# A nanobody against the helices of a PTS subunit IIA

A histidine sits amid a helical surface, with acidic side chains to one side, a patch of leucines nearby and an arginine at the far edge. The surface belongs to our target, the PTS lactose/cellobiose transporter subunit IIA from Erysipelotrichaceae.

Target sequence: MNLEHAQTAMKIILHAGDAREKTMEALKALEVFNIEEAKKLLEQANDDMIKAHQVQTDALQAESRGEDLEYSILFSHAQDTCMCASSELNVALHLVELFDVVDERFKKLENK

Starting nanobody: EVQLVESGGGLVQAGGSLRLSCVASGITSLSFFMAWYRQPPGNERDWVATITGVGARYADSVKGRFTVSRDNAKNTLYLQMNSLEPEDTATYYCWDWDRLIWGQGTLVTVSS

A model of the two together, with the target as the first chain:
């Protein structure tokens, strides 16, 4: 694996990893029904995830132009990290929406 | 078979507007990550905008002028392009990152 490919893999891991951290922080905010903080963190995770997707898309375009993209454990890990982060973000978004509805129903029951 | 078909391109004067459509067939719903890319004559494909379940993000060069949206009932992704400039001249592609599918492209030409 050449240096350029290793740097590409590390960029994907970095951005997807940042997205995963913010997604987990959003889930922690949901544990105390801080819906607005959770939404804010998911917006930031979305930014990171788009950066990871862009790096990966650029690599796919280079491969389709016939540039040699050597398989490596590092690049395989980058792809796995990107897919995990994407899945976690999607699920977390649904949980935020669900908890928002649940919170409103509790507020009505508490009549506070 | 899953296919993405872009439409709505054409010749427009600088300052004008166009709305591009990308219709997805062979699927029940659009992917969580959908994007628009464009390829100016003689250049590589450049990122324009991405839309996810969380929200949309734009390249700096189009921010404030372009709006990406989706209609899940029609499995259609849209790109509203306003205040068009000659530098926006390109073939515009719909990109489904999850499925790794490009559309065939629709040509936009902006005359000065």
């Amino acid at each position: 694996m050449n240096l350029e490919h290793a740097q590409t893999a590390m960029k994907i891991i970095l951005h997807a990893g940042d997205a995963r951290e913010k997604t987990m922080e959003a889930l922690k905010a949901l544990e105390v029904f801080n819906i607005e903080e959770a939404k804010k963190l998911l917006e930031q995770a979305n930014d990171d995830m788009i950066k990871a997707h862009q790096v990966q898309t650029d690599a796919l375009q280079a491969e389709s132009r016939g540039e040699d993209l050597e398989y490596s454990i590092l690049f395989s890990h980058a792809q796995d990290t990107c897919m995990c982060a994407s899945s976690e973000l999607n699920v977390a978004l649904h949980l935020v929406e669900l908890f928002d509805v649940v919170d409103e129903r509790f507020k009505k029951l508490e009549n506070k | 078979e899953v296919q993405l078909v872009e439409s709505g391109g054409g010749l427009v004067q600088a300052g004008g507007s166009l709305r591009l459509s990308c219709v997805a067939s062979g699927i029940t719903s659009l992917s969580f990550f959908m994007a628009w890319y464009r390829q100016p004559p003689g250049n590589e494909r450049d990122w324009v905008a991405t839309i996810t379940g969380v929200g949309a993000r734009y390249a700096d060069s189009v921010k404030g002028r372009f709006t990406v949206s989706r209609d899940n009932a029609k499995n259609t992704l849209y790109l509203q392009m306003n205040s068009l400039e000659p530098e926006d001249t390109a073939t515009y592609y719909c990109w489904d990152w999850d499925r790794l599918i490009w559309g065939q492209g629709t040509l936009v030409t902006v005359s000065s």

All structures and binding outcomes here are computed, and none is measured. Numbering is sequential along each chain and follows no antibody scheme. Mutations are always in the binder, and each candidate is built on and compared with the baseline, the best design so far.

## CDR1, CDR2 and the target's acidic and leucine patches

Problem: Suppose p.Thr50Arg/p.Val54Tyr were present. Would predicted binding be poorer?

Solution: Yes, far poorer. In the baseline, Thr50 rests against target Ile50, and Val54 nestles among target Glu43, Asn46, Leu89 and Leu93. The candidate has no reliable modelled placement. Either larger side chain could crowd the interface, so the starting design stays.

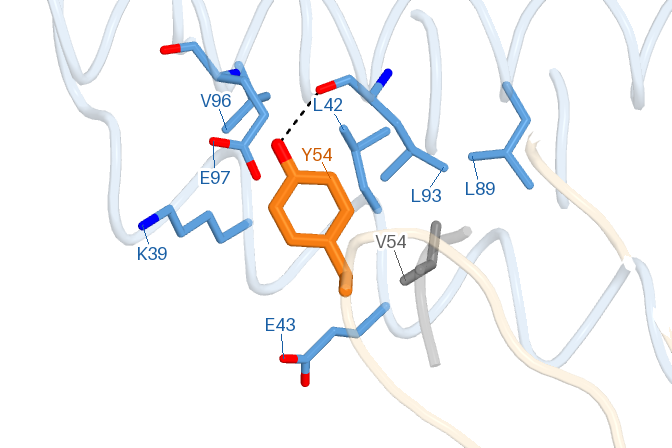
p.Val54Tyr near target Glu43, Leu89 and Leu93, with the old side chain gray, the new one orange and target residues blue. Only one of the repeated predictions is pictured each time, with dashes for its possible hydrogen bonds; the description keeps to bonds found in a majority of the models.

Problem: What is the predicted outcome of p.Phe32Tyr/p.Arg57Asp?

Solution: A large reduction, with no dependable pose. Binder Phe32 lies against target Leu89, Asn90 and Leu93. Binder Arg57 forms salt bridges with target Glu43 and Asp47, hydrogen-bonds to the Glu43 backbone and leans on Ile50. Aspartate could repel those acids, though the added hydroxyl at 32 may also contribute.

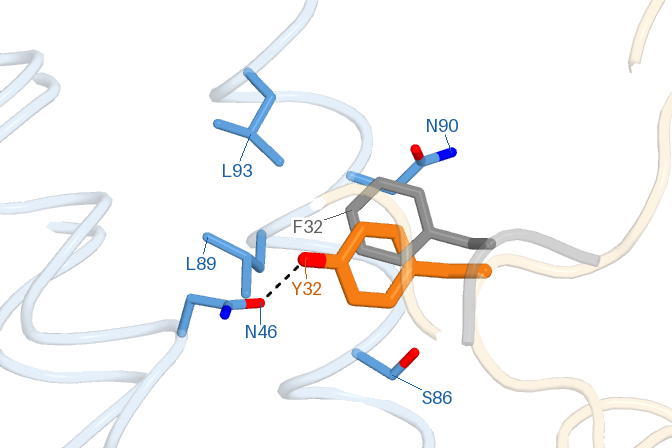
p.Phe32Tyr beside target Leu89, Asn90 and Leu93.

Problem: How does modelled binding shift, if at all, with p.Arg57His/p.Leu100Ile?

Solution: Sharply downward, and the docking becomes uncertain. Histidine is shorter than arginine and mostly neutral, a poor match for the target's acids. Binder Leu100, in CDR3, only grazes target Leu60, which makes position 57 the likelier culprit.

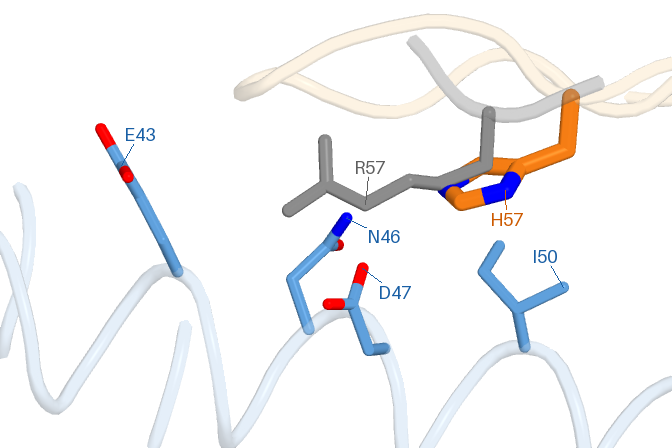
p.Arg57His near target Glu43 and Asp47.

Problem: Is p.Val54Pro a predicted improvement or regression?

Solution: A large regression, without a trustworthy pose. Proline is close to valine in size, but it restricts the backbone and lacks an amide hydrogen. It may distort the CDR2 turn that meets the target's leucines.

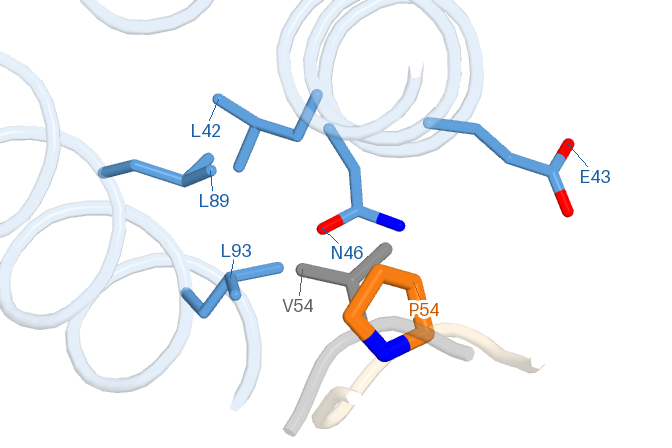
p.Val54Pro among target Glu43, Asn46, Leu89 and Leu93.

Problem: With p.Gly55Ser, would we expect a poorer binder?

Solution: Yes, much poorer. Binder Gly55 merely brushes target Asn46, yet the serine version cannot be placed with confidence. That faint contact explains little. Glycine may allow a backbone bend that other residues resist.

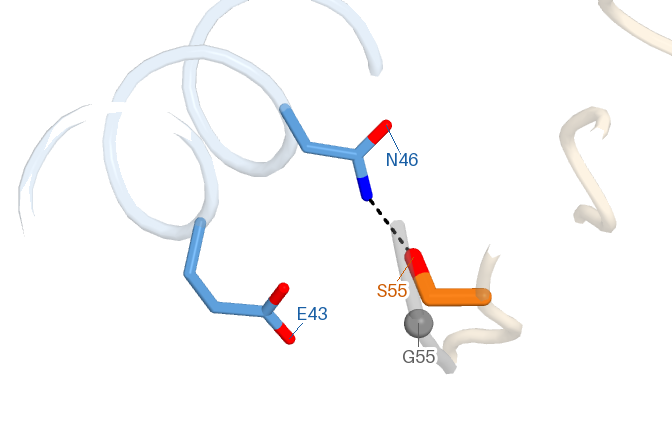
p.Gly55Ser near target Glu43 and Asn46.

Problem: What does p.Thr50Asn do to computed binding?

Solution: It reduces it greatly and leaves the pose unresolved. Asparagine lacks threonine's methyl group and branching, and its amide may fit badly against the nonpolar Ile50 of the target.

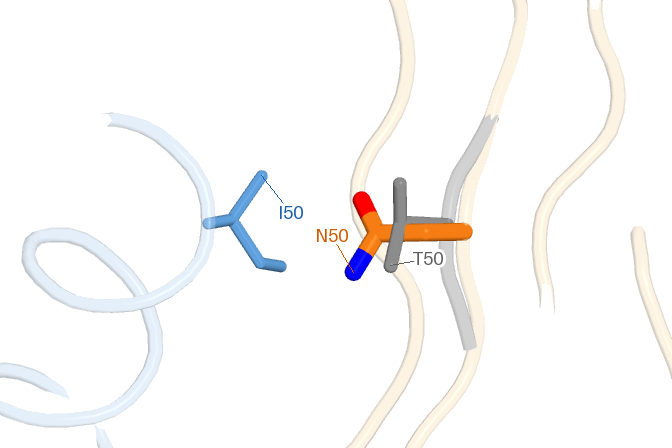
p.Thr50Asn, laid onto the baseline's pose, beside target Ile50.

Problem: Does predicted binding shift with p.Gly55Thr?

Solution: It shifts far downward, with no convincing complex. Threonine, like serine, adds a side chain near target Asn46. The shared result suggests that this turn needs glycine's flexibility or small size.

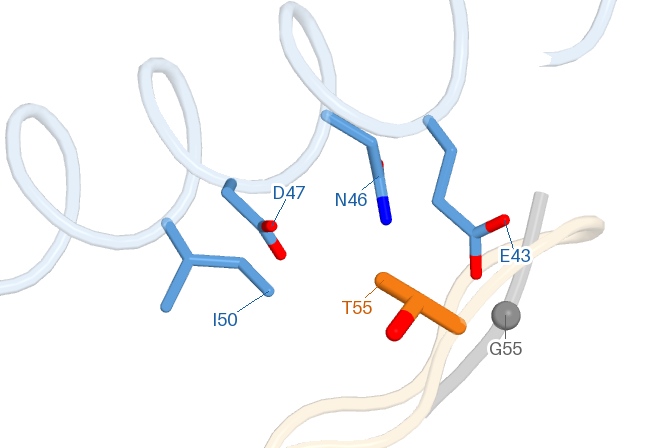
p.Gly55Thr near target Glu43, Asn46 and Asp47.

Problem: Is p.Phe33Asn/p.Gly53Tyr expected to improve on the baseline or regress?

Solution: It regresses badly and has no settled pose. Binder Phe33 covers target Met49, His53 and Ser86, a surface asparagine is probably too small and polar to fill. Binder Gly53, which skims target Leu93, gains a bulky ring at the same time, so the cause is not isolated.

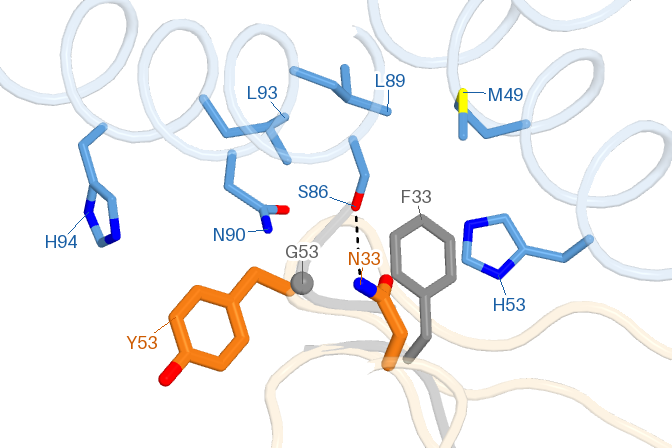
p.Phe33Asn/p.Gly53Tyr near target Met49, His53, Ser86 and Leu93.

Problem: Suppose the binder carried p.Gly55Ala/p.Leu100Tyr. Would modelled binding suffer?

Solution: Yes, severely, and the binder's position becomes doubtful. The original residues make only glancing contact with target Asn46 and Leu60, respectively. Losing Gly55 could be enough, given the serine and threonine results, so we learn little about tyrosine at 100.

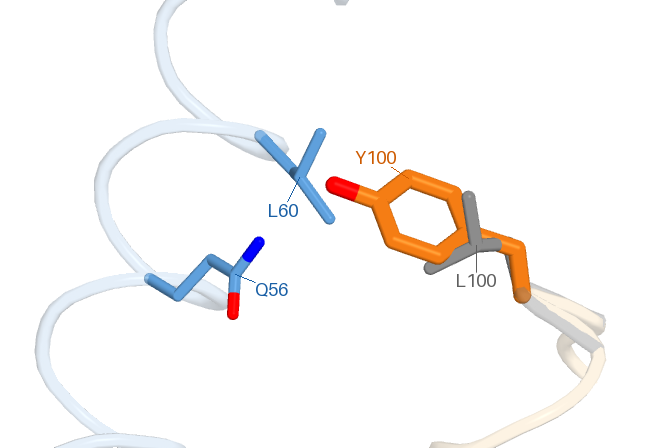
p.Leu100Tyr, laid onto the baseline's pose, near target Gln56 and Leu60.

Problem: What outcome is predicted for p.Arg57Asn?

Solution: A steep reduction, with no reliable docking. This mutation isolates position 57. Asparagine can form hydrogen bonds, but it lacks the charge and reach that arginine seems to need for pairing with target Glu43 and Asp47.

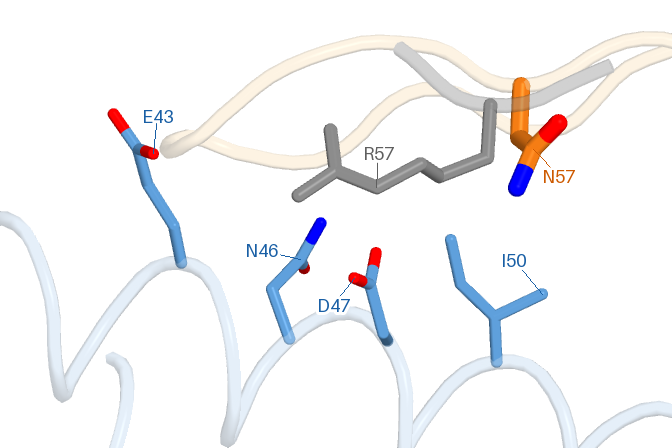
p.Arg57Asn near target Glu43, Asp47 and Ile50.

Problem: Which way, if any, does p.Gly53Tyr/p.Arg57Lys move computed binding?

Solution: Far downward, leaving no credible pose. Lysine keeps the charge facing the target's acids but lacks arginine's broad hydrogen-bonding head. The tyrosine near target Leu93 could also be responsible, so lysine alone remains untested.

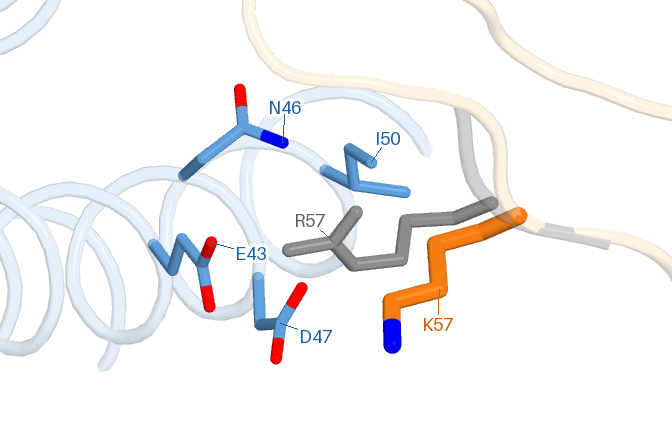
p.Arg57Lys near target Glu43 and Asp47.

Problem: Is p.Thr50His/p.Gly53Ala a step forward or back in the predictions?

Solution: A long step back, with the complex poorly defined. A histidine ring may not fit threonine's place against target Ile50, although alanine near target Leu93 may share the blame. The starting design remains the baseline.

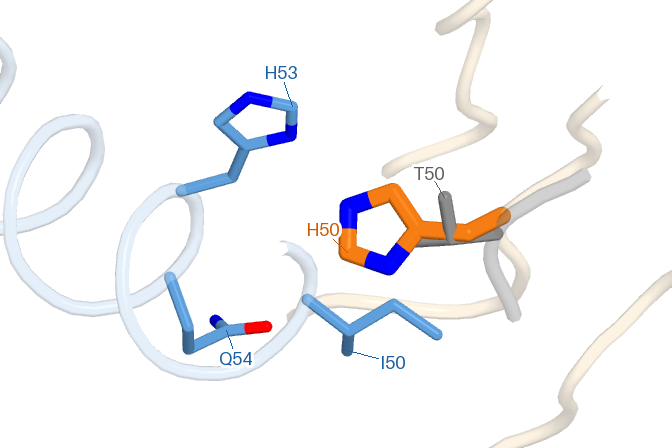
p.Thr50His near target Ile50, His53 and Gln54.

## CDR3 and the target's His53 and Met83

Problem: If p.Trp97Asn/p.Arg99Thr were present, would predicted binding be poorer?

Solution: No, better. Binder Trp97 hydrogen-bonds to target His53 and spreads over His53, Gln56, Cys82 and Met83. Asparagine keeps only the bond and contact with His53, while binder Asp98 now settles against Met83. Binder Trp95 loses its hydrogen bond to target Thr57, and position 99 has no lasting contact before or after. The loop may sit more comfortably with less bulk, though neither mutation can be credited alone. Both join the baseline.

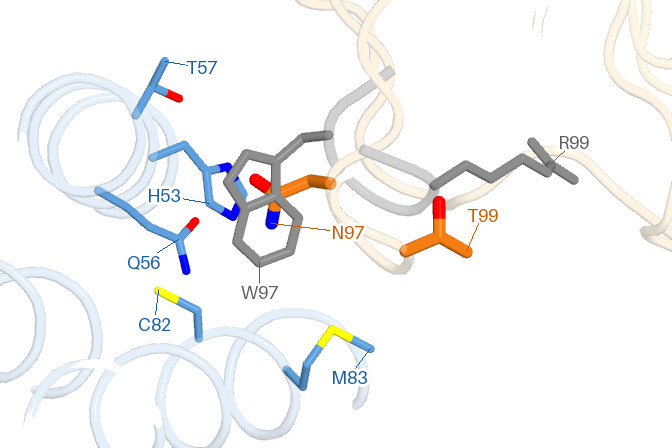
p.Trp97Asn/p.Arg99Thr with target His53, Gln56, Cys82 and Met83.

Problem: What is the expected effect of p.Asp98Gly?

Solution: A large reduction, and the pose is no longer secure. Glycine removes the side chain that meets target Met83 and may also leave CDR3 too flexible. The baseline keeps Asp98.

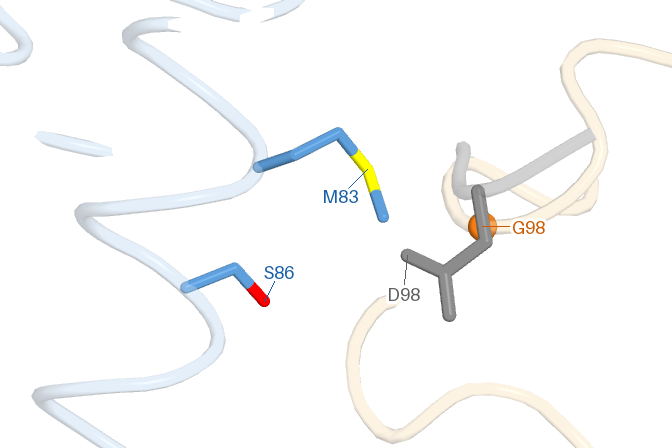
p.Asp98Gly, laid onto the baseline's pose, near target Met83 and Ser86.

## CDR2 and the target's Asn46 and Ile50

Problem: How does predicted binding respond to p.Thr50Val?

Solution: It drops steeply, with no dependable placement. Valine has nearly threonine's shape and would seem to suit target Ile50, so that contact does not explain the loss. Threonine's hydroxyl may help support the binder's own structure.

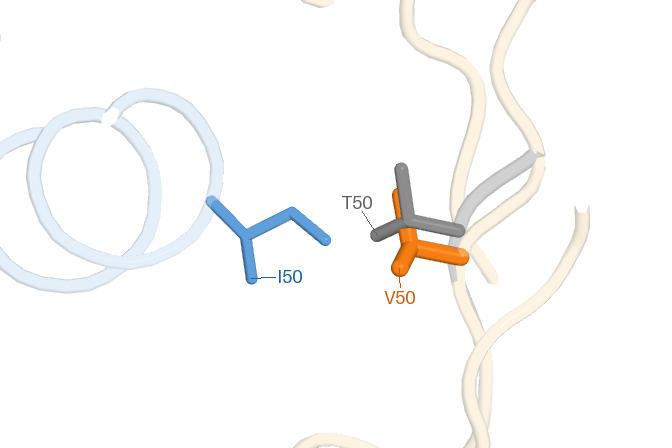
p.Thr50Val beside target Ile50.

Problem: In modelled binding, is p.Thr52Ser an improvement or a regression?

Solution: A large improvement. Serine keeps threonine's hydrogen bond to target Asn46 while shedding a methyl group. Across the interface, binder Trp95 regains its hydrogen bond and packing with target Thr57. The smaller side chain may let the whole binder seat better. Ser52 is carried forward.

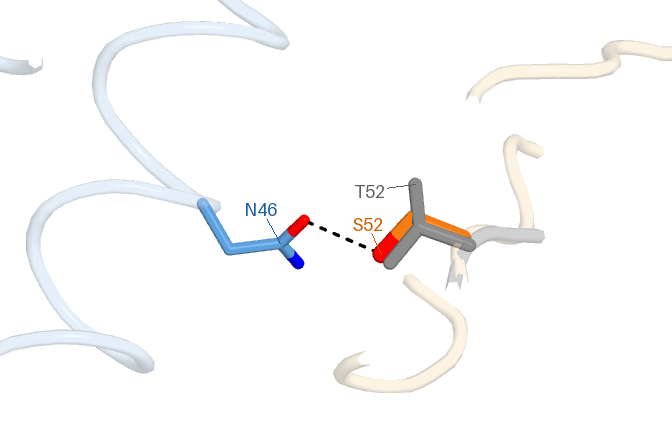
p.Thr52Ser beside target Asn46.

## The binder's face along target Ile50, Thr57 and Leu93

Problem: Suppose we add p.Gly53Leu/p.Trp95His. Would predicted binding be poorer?

Solution: No, about as good as before. Binder Leu53 presses against target Leu93, which glycine hardly reaches. Trp95, in CDR3, hydrogen-bonds to target Thr57 and lies against Thr57 and Leu60, whereas histidine only brushes Thr57. Binder Asp98 gains a hydrogen bond to target Ser86, and binder Asn97 loses its bond to target His53. Gains and losses may cancel, and the baseline is unchanged.

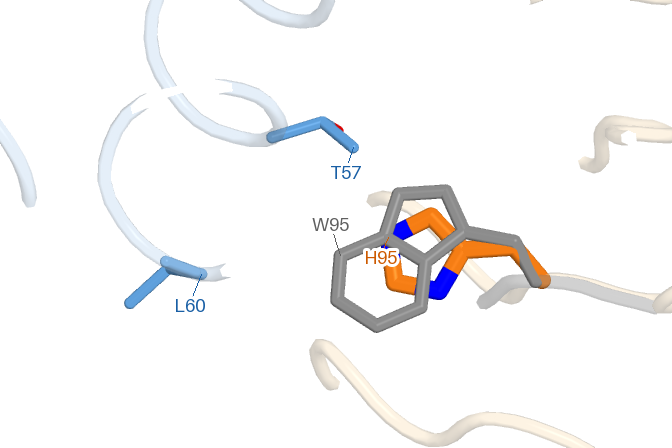
p.Trp95His near target Thr57 and Leu60.

Problem: What is the computed outcome of p.Thr50Leu?

Solution: A large reduction. Leucine still meets target Ile50, and binder Asp98 even gains a hydrogen bond to target Ser86, so the contacts do not account for it. With asparagine and valine also faring badly, this position appears to need threonine's particular combination of shape and hydroxyl. Thr50 stays.

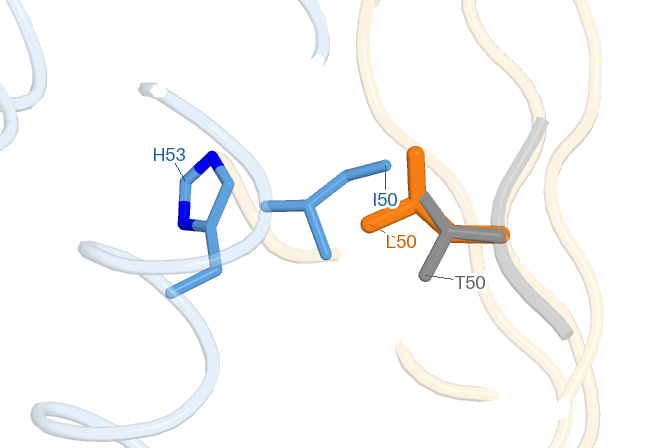
p.Thr50Leu near target Ile50 and His53.

Problem: How does predicted binding shift with p.Trp95His alone?

Solution: It shifts upward. Histidine gives up tryptophan's hydrogen bond and packing, keeping only a light touch on target Thr57. Meanwhile, binder Trp47 reaches target Ile50 and binder Asp98 hydrogen-bonds to target Ser86. The smaller ring may let these neighbours fit more closely, and the earlier tie suggests that Leu53 offsets the benefit. His95 is kept.

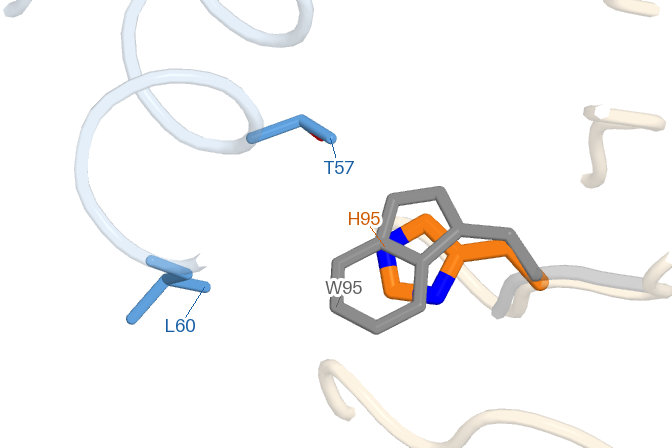
p.Trp95His on its own, with target Thr57 and Leu60.

## The whole interface

The best design carries p.Thr52Ser/p.Trp95His/p.Trp97Asn/p.Arg99Thr. It has a confidently modelled interface and is predicted to bind far better than the start.

Final sequence: EVQLVESGGGLVQAGGSLRLSCVASGITSLSFFMAWYRQPPGNERDWVATISGVGARYADSVKGRFTVSRDNAKNTLYLQMNSLEPEDTATYYCHDNDTLIWGQGTLVTVSS

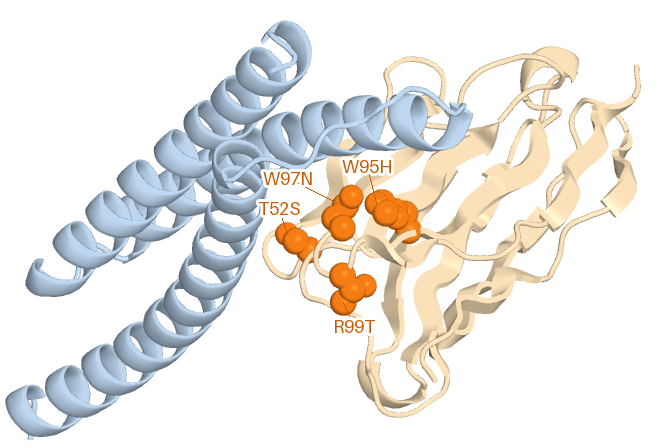
The final complex, with the target pale blue, the binder pale orange and side chains that differ from the start as orange spheres.

At the CDR2 end, the predictions favor Arg57 facing target Glu43 and Asp47, Thr50 against target Ile50, and a small hydroxyl, Ser52, bonding to target Asn46. Binder Phe32, Phe33 and Val54 provide nonpolar cover for the surface around target Met49, Leu89 and Leu93.

In CDR3, they favor modest polar side chains over tryptophan: His95 near target Thr57, Asn97 against target His53 (tested only with Thr99), and Asp98 at target Met83 and Ser86. Binder Leu100 lies along target Gln56, Leu60 and Gln79.

The framework contributes too, though these residues are never mutated. Binder Tyr37 and Trp102 meet target Thr57, Trp47 meets target Ile50 and Gln54, Arg45 meets target Gln61, and Glu44 pairs with target Arg65.

On the binder, the predictions argue against replacing Thr50 or Gly55, removing the charge at 57, and placing proline at 54 or glycine at 98. They favor keeping those anchors while trimming bulk nearby, even when the smaller residue touches less of the target.